# Nanobody against a Sua5/YciO/YrdC/YwlC family protein: what each edit did at the interface

The target is a Sua5 YciO YrdC YwlC family protein from *Helicobacter*, possibly just one domain of it: MAFVYLAQSDTTIGLLSKDSEQLNALKKRPKNKSVLIESADFRTLKSLVRAPNAFKNLIRRSAKTTFIYPNLNAVRVIRGRHGDFLKRFKTLYSTSANLTQCTYDKEIASNLADVIVSDERGLFESSSSKIFKLYKNKKVRIR

The binder is a nanobody, numbered straight along the chain rather than by an antibody scheme. Starting sequence: QVQLVESGGGLVQPGRSLRLSCAASGYTLSNQGVAWYRQAPGKQRELVASIRGNGVTNYADSVKGRFTISRDNGKNTVYLQMNSLKPEDTAVYYCNVRPKNYWGQGTQVTVSS

All the structures here, and every claim about binding, come out of a prediction model; nothing was measured at the bench.

The site combines a greasy patch near the target's N-terminus (M1, F3, V4) with a helix carrying Q22 and a second helix carrying E107, S110 and N111. That second helix runs into a loop containing A113, the acidic D114, V115 and I116. In the starting pose, the binder's R52 reached Q22 and D114, N58 sat over M1 and F3, and R98 lay along S110 and I116. L47 covered F3, while the backbones of G33 and G53 hydrogen-bonded to N111. Each round below was tried on the incumbent, the best design so far.

## Round 1: R52F and G55D

The model suggests that R52F with G55D leaves affinity for the target higher than before. In the start, R52 in CDR2 made a salt bridge with D114, a hydrogen bond to Q22 and contact with V4. F52 gave up the polar links and lay against V4, L26, L112, A113 and D114. An aromatic ring probably suits that largely greasy pocket better than a charged chain. D55 had no steady target contact, but the edits came together, so its share is unknown. The pose also shifted, with N54 now hydrogen-bonding to the backbone of L26. This pair became the incumbent.

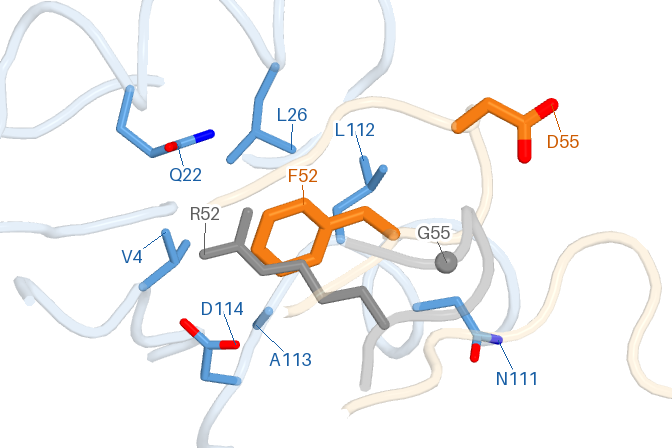
R52F and G55D, with the old side chains in gray, the new ones in orange and target residues V4, Q22, L26, N111, L112, A113 and D114 in blue. Here and below, any dashes link polar atoms that lie close in one sampled model; the discussion ignores those that don't recur across predictions.

## Round 2: Q32N

Predicted binding affinity following Q32N turns out about unchanged. In the shifted pose, Q32 in CDR1 only grazed E107 and N111, and N32 grazed N111 alone. Swapping one amide for a slightly shorter one at the rim probably had little to disturb. The incumbent stayed.

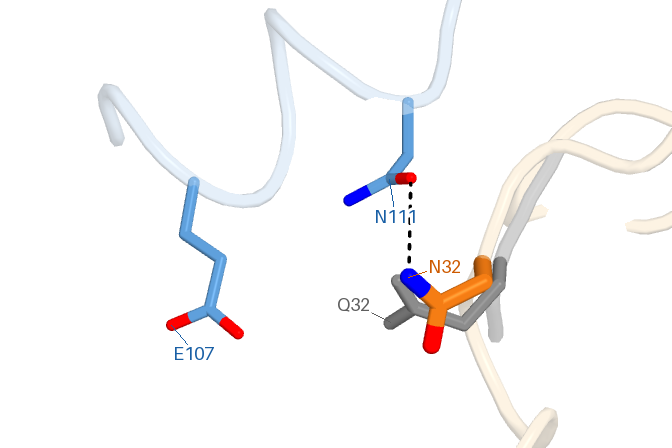
Q32N beside target residues E107 and N111.

## Round 3: P99A

After P99A, the modelled affinity for the target is about the same. P99 in CDR3 rested on S110, whereas A99 made only light contact with S110 and N111. Meanwhile the neighboring R98 picked up a side-chain hydrogen bond to the backbone of D114, which may have offset the smaller side chain. The incumbent stayed.

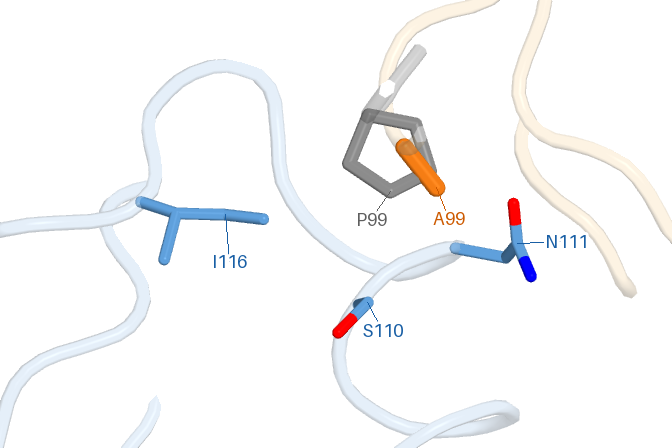
P99A beside target residues S110, N111 and I116.

## Round 4: F52L

If I had to sum up F52L in a word, it'd be "worse", and by a large margin in the prediction. F52 touched V4, L26, L112, A113 and D114. With L52 the model could not settle on a reliable placement, so there are no new contacts to read. Leucine is greasy too, so hydrophobicity alone doesn't seem to be enough here; the aromatic ring appears to matter. F52 was kept.

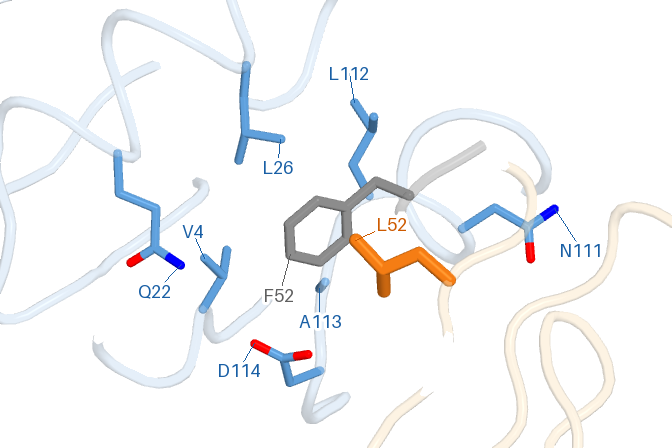
F52L beside target residues V4, Q22, L26, N111, L112, A113 and D114.

## Round 5: S50D and P99Q

Should S50D and P99Q be made together, recognition of the target is predicted to deteriorate badly. S50 in CDR2 hydrogen-bonded to D114, and P99 rested on S110; the double variant gave no dependable pose. Putting an aspartate where the serine faced D114 would set two negative charges against each other, a likely problem, though P99Q can't be cleared of blame. The incumbent stayed.

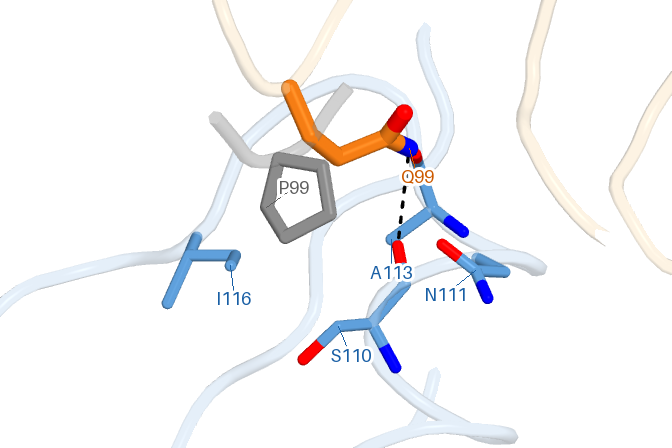
P99Q beside target residues S110, N111, A113 and I116.

## Round 6: N58Q

The model suggests that N58Q leaves affinity for the target lower than before. N58, at the end of CDR2, touched M1 and Q22, and its side chain hydrogen-bonded to the backbone of A2. Q58 still touched both residues but traded the A2 bond for one to Q22. Around it, the hydrogen bonds from S50 to D114 and from the backbones of G33 and T57 disappeared, with only a new one from the backbone of N31 to N111. The longer side chain probably upset a well-fitted neighborhood. N58 was kept.

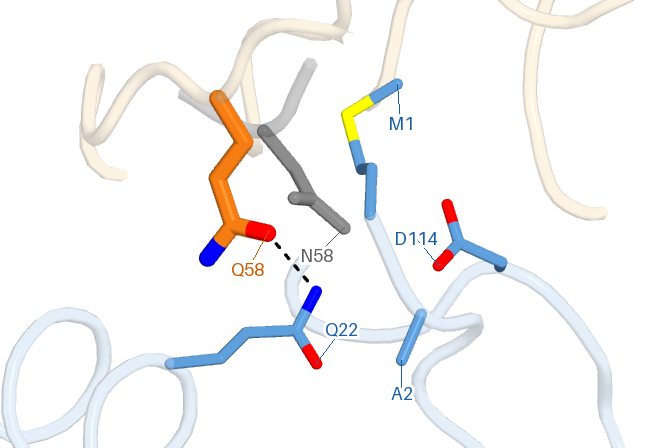
N58Q beside target residues M1, A2, Q22 and D114.

## Round 7: G33M, S50I and G53D

Predicted binding affinity following G33M, S50I and G53D turns out far lower. The two glycines gave backbone hydrogen bonds to N111, and S50 bonded to D114. No trustworthy pose came back for the triple variant. Adding bulk at both glycines while removing the serine's hydroxyl plausibly strained this close contact, but the three effects can't be separated. The incumbent stayed.

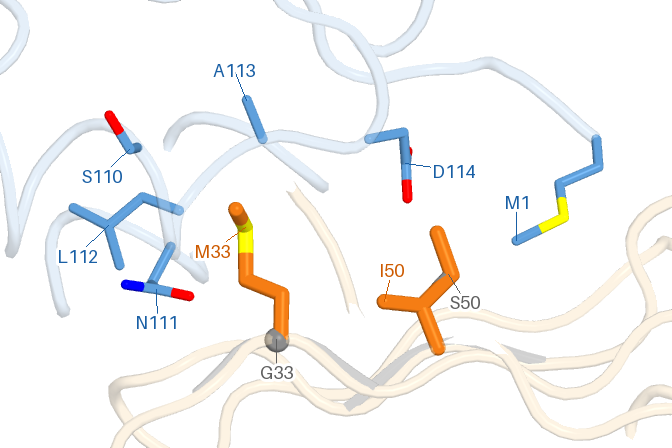
S50I and G33M laid onto the earlier design's pose, beside target residues M1, S110, N111, L112, A113 and D114.

## Round 8: V56A

After V56A, the modelled affinity for the target is lower. V56 in CDR2 covered A25 and L26, while the smaller A56 reached only L26. F52 also lost its contact with V4, and A60 its contact with M1. A new hydrogen bond from the backbone of N54 to K28 didn't make up the difference. The likeliest reason is simply lost greasy surface. V56 was kept.

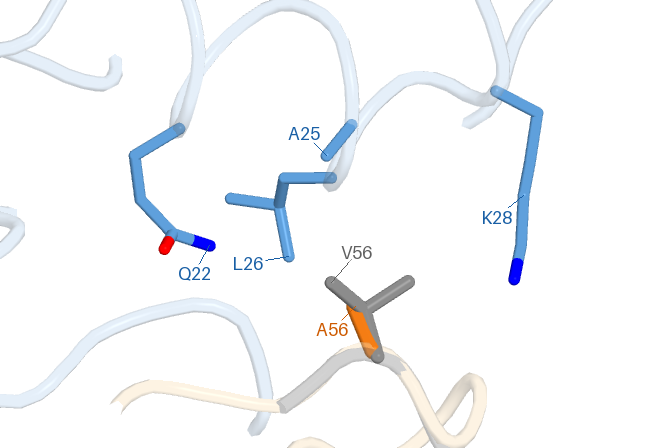
V56A beside target residues Q22, A25, L26 and K28.

## Round 9: R98Y

If I had to sum up R98Y in a word, it'd be "worse", again by a wide predicted margin. R98 in CDR3 lay against D114 and formed a salt bridge with it. With Y98 the model lost confidence in the whole arrangement. Tyrosine carries no positive charge to pair with that aspartate, which is the probable reason. R98 was kept.

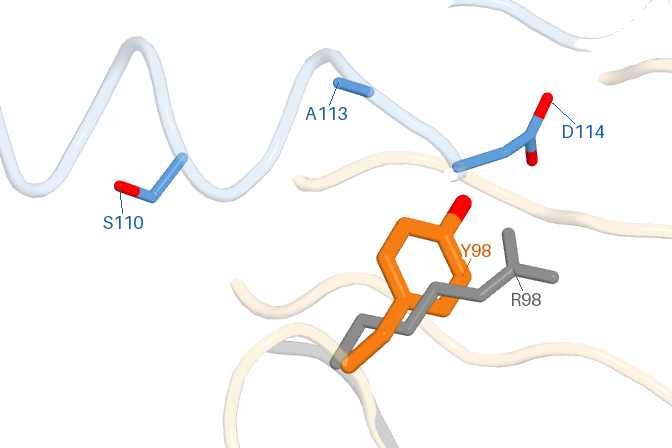
R98Y laid onto the earlier design's pose, beside target residues S110, A113 and D114.

## Round 10: F52N, N54F and V56Y

Should F52N, N54F and V56Y be made, predicted recognition of the target will deteriorate sharply. N52 kept only L112, touching it and hydrogen-bonding to its backbone, where F52 had covered five residues. F54 still met L112 but lost the N54 side chain's bond to the backbone of L26, and Y56 touched L26 but not A25. Swapping the ring at 52 for a small polar group probably hurt, though no single edit can be blamed. The incumbent stayed.

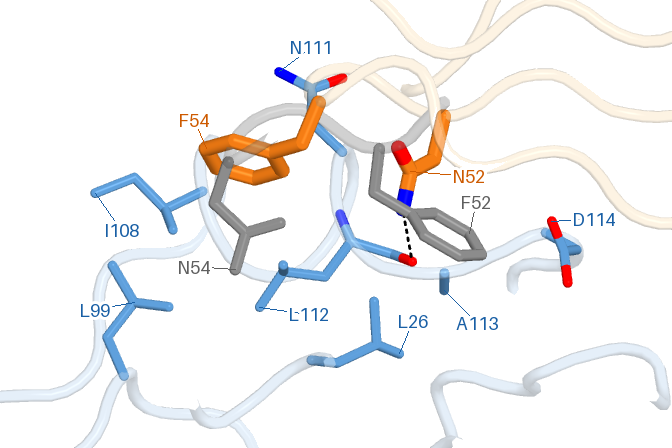
F52N and N54F beside target residues L26, L99, I108, N111, L112, A113 and D114.

## Round 11: N54Y

The model suggests that N54Y leaves affinity for the target far lower than before. N54 hydrogen-bonded through its side chain to the backbone of L26 and rested on L112. No reliable pose emerged with Y54. Tyrosine is much bulkier and has no amide, so it probably can't replace the asparagine in that spot. N54 was kept.

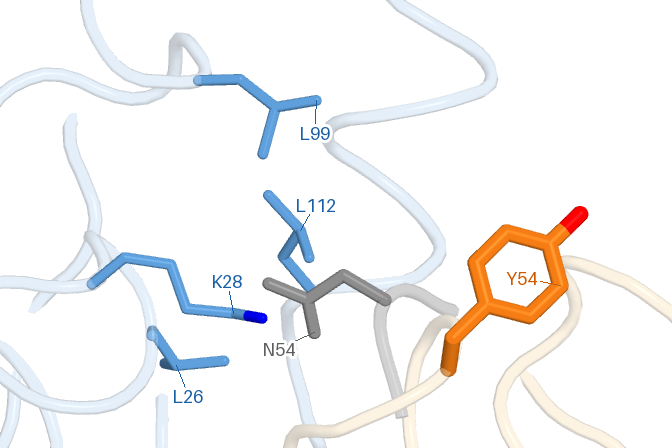
N54Y laid onto the earlier design's pose, beside target residues L26, K28, L99 and L112.

## Round 12: P99T

Predicted binding affinity following P99T turns out higher. P99 had rested on S110 alone; T99 covered both S110 and N111. R98 exchanged its salt bridge with D114 for a side-chain hydrogen bond to that residue's backbone. Since P99A was roughly neutral, removing the proline doesn't look like the whole story; threonine's extra size and contact may be what helped. P99T joined the incumbent.

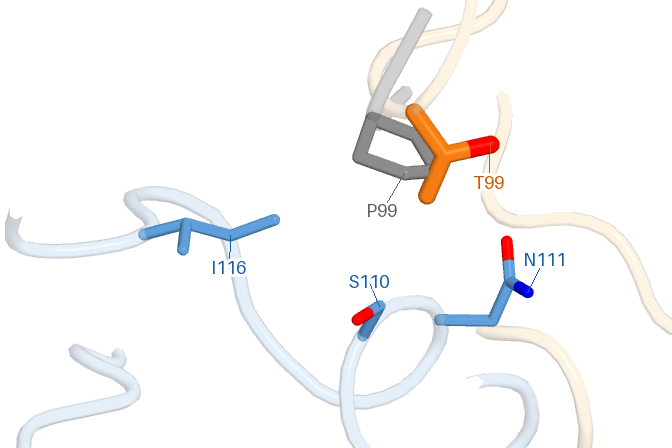
P99T beside target residues S110, N111 and I116.

## Round 13: N31H, N58F and R98K

After N31H, N58F and R98K, the modelled affinity for the target is higher. F58 gave up N58's hydrogen bonds to D114 and the backbone of A2, but covered M1, Q22, A25 and L26. K98 held a salt bridge with D114, and H31, like N31, only brushed N111. The broader greasy contact from F58 is a plausible cause, but the edits weren't tested apart. All three were carried forward.

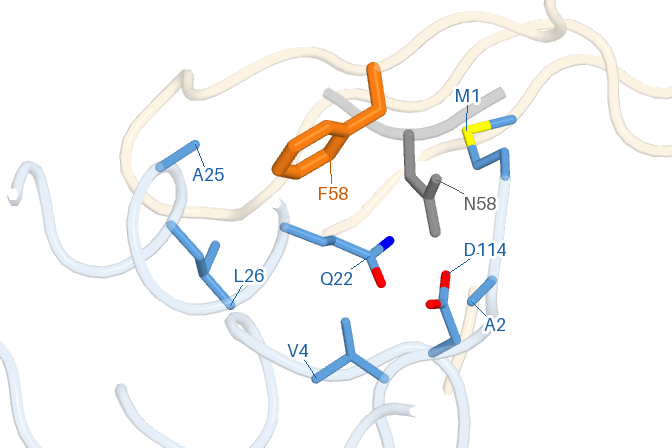
N58F beside target residues M1, A2, V4, Q22, A25, L26 and D114.

## Round 14: F52V and Y59I

If I had to sum up F52V with Y59I in a word, it'd be "worse", and heavily so by the model's reckoning. F52 still covered its five residues in the incumbent, while Y59 only skimmed M1. The double variant yielded no dependable pose. Valine is smaller and has no ring, so the loss at 52 is the likelier culprit, in line with F52L, but Y59I wasn't isolated. The incumbent stayed.

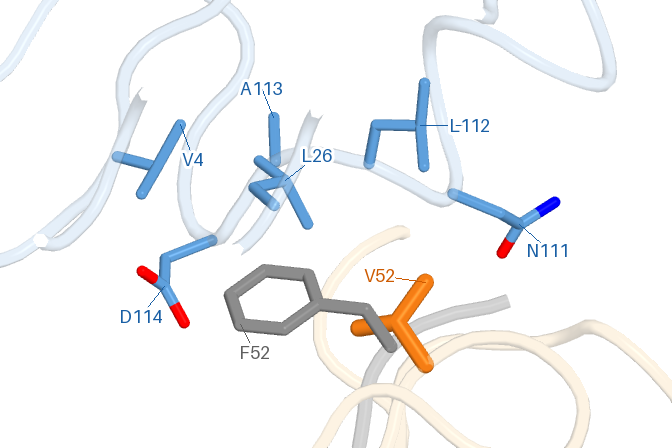
F52V laid onto the earlier design's pose, beside target residues V4, L26, N111, L112, A113 and D114.

## Round 15: H31T, F58L and Y59I

Should H31T, F58L and Y59I be made, predicted recognition of the target will deteriorate. L58 kept M1 and Q22 but lost A25 and L26. T31 and I59 made the same faint contacts as the residues they replaced, with N111 and M1 respectively. The smaller side chain at 58 is the most visible loss, though the grouping leaves some doubt. The incumbent stayed.

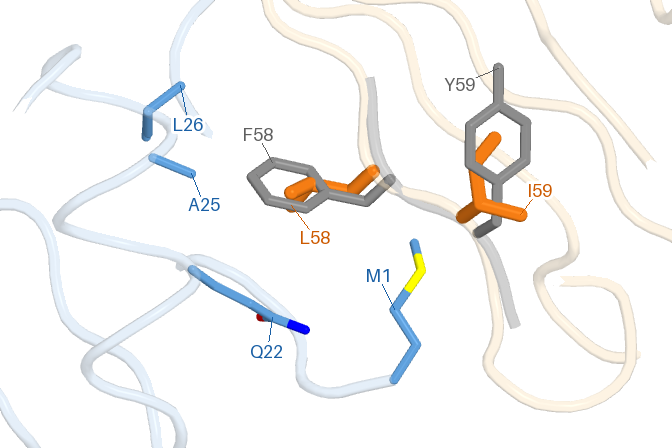
F58L and Y59I beside target residues M1, Q22, A25 and L26.

## Round 16: F52Y, G53A and T99A

The model suggests that F52Y, G53A and T99A leave affinity for the target far lower than before. Y52 lost V4 but gained a hydrogen bond to D114. A53 kept the backbone hydrogen bond to N111 and touched that residue too. A99 met S110 instead of V115 and I116. These modest changes don't really explain so large a predicted drop, and no one edit can be singled out. The incumbent stayed.

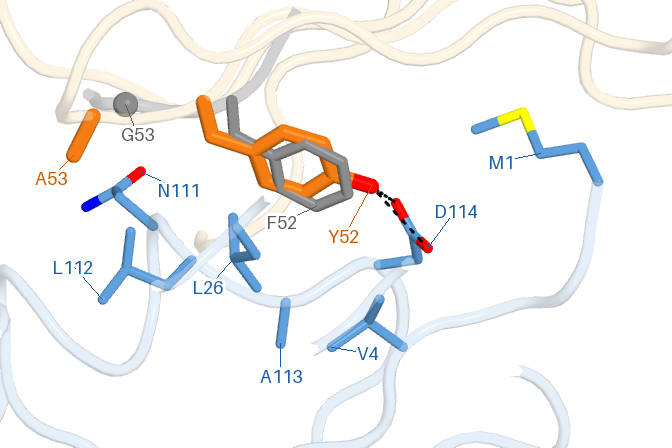
F52Y and G53A beside target residues M1, V4, L26, N111, L112, A113 and D114.

## The design that came out on top

The best design is the one from round 13, carrying N31H, R52F, G55D, N58F, R98K and P99T. It is predicted to bind far better than the start: QVQLVESGGGLVQPGRSLRLSCAASGYTLSHQGVAWYRQAPGKQRELVASIFGNDVTFYADSVKGRFTISRDNGKNTVYLQMNSLKPEDTAVYYCNVKTKNYWGQGTQVTVSS

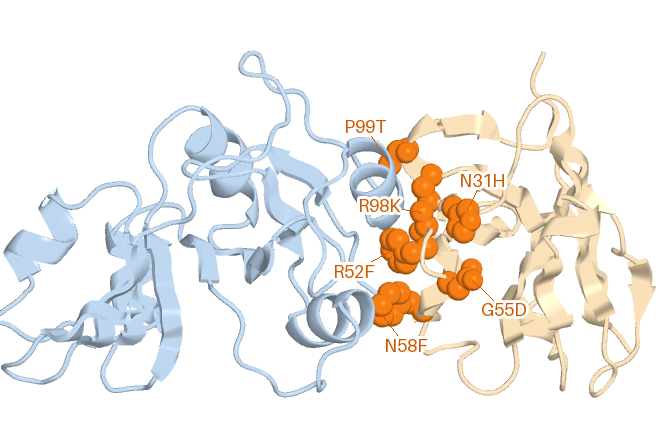
The whole final complex, with the target in pale blue, the binder in pale orange and the side chains that differ from the start as orange spheres.

## What this target wants from a binder

The predictions favor a greasy CDR2 set against V4, L26 and L112. Position 52 is the clearest case: it wants phenylalanine. Leucine alone was far worse, and valine, asparagine and tyrosine all sat in groups that failed badly. Position 56 wants at least valine's bulk, since alanine lost ground. Position 58 seems to like phenylalanine over M1, Q22, A25 and L26, though both its gain and leucine's loss came in grouped edits.

Polar chemistry matters at specific points. Keep asparagine at 54, where its side chain bonds to the backbone of L26. Keep a positive charge at 98 to face D114: arginine and lysine both appeared in good designs, while tyrosine was far worse. At 99, threonine was favored over proline, and alanine did no better than proline.

Leave the glycines at 33 and 53 alone, since their backbones bond to N111, though the evidence against replacing them comes only from grouped edits. The same doubt applies to putting aspartate or isoleucine at 50. L47 sits on M1 and F3 and was never varied, so the sensible default is to keep it. Position 32 looks tolerant, at least of asparagine.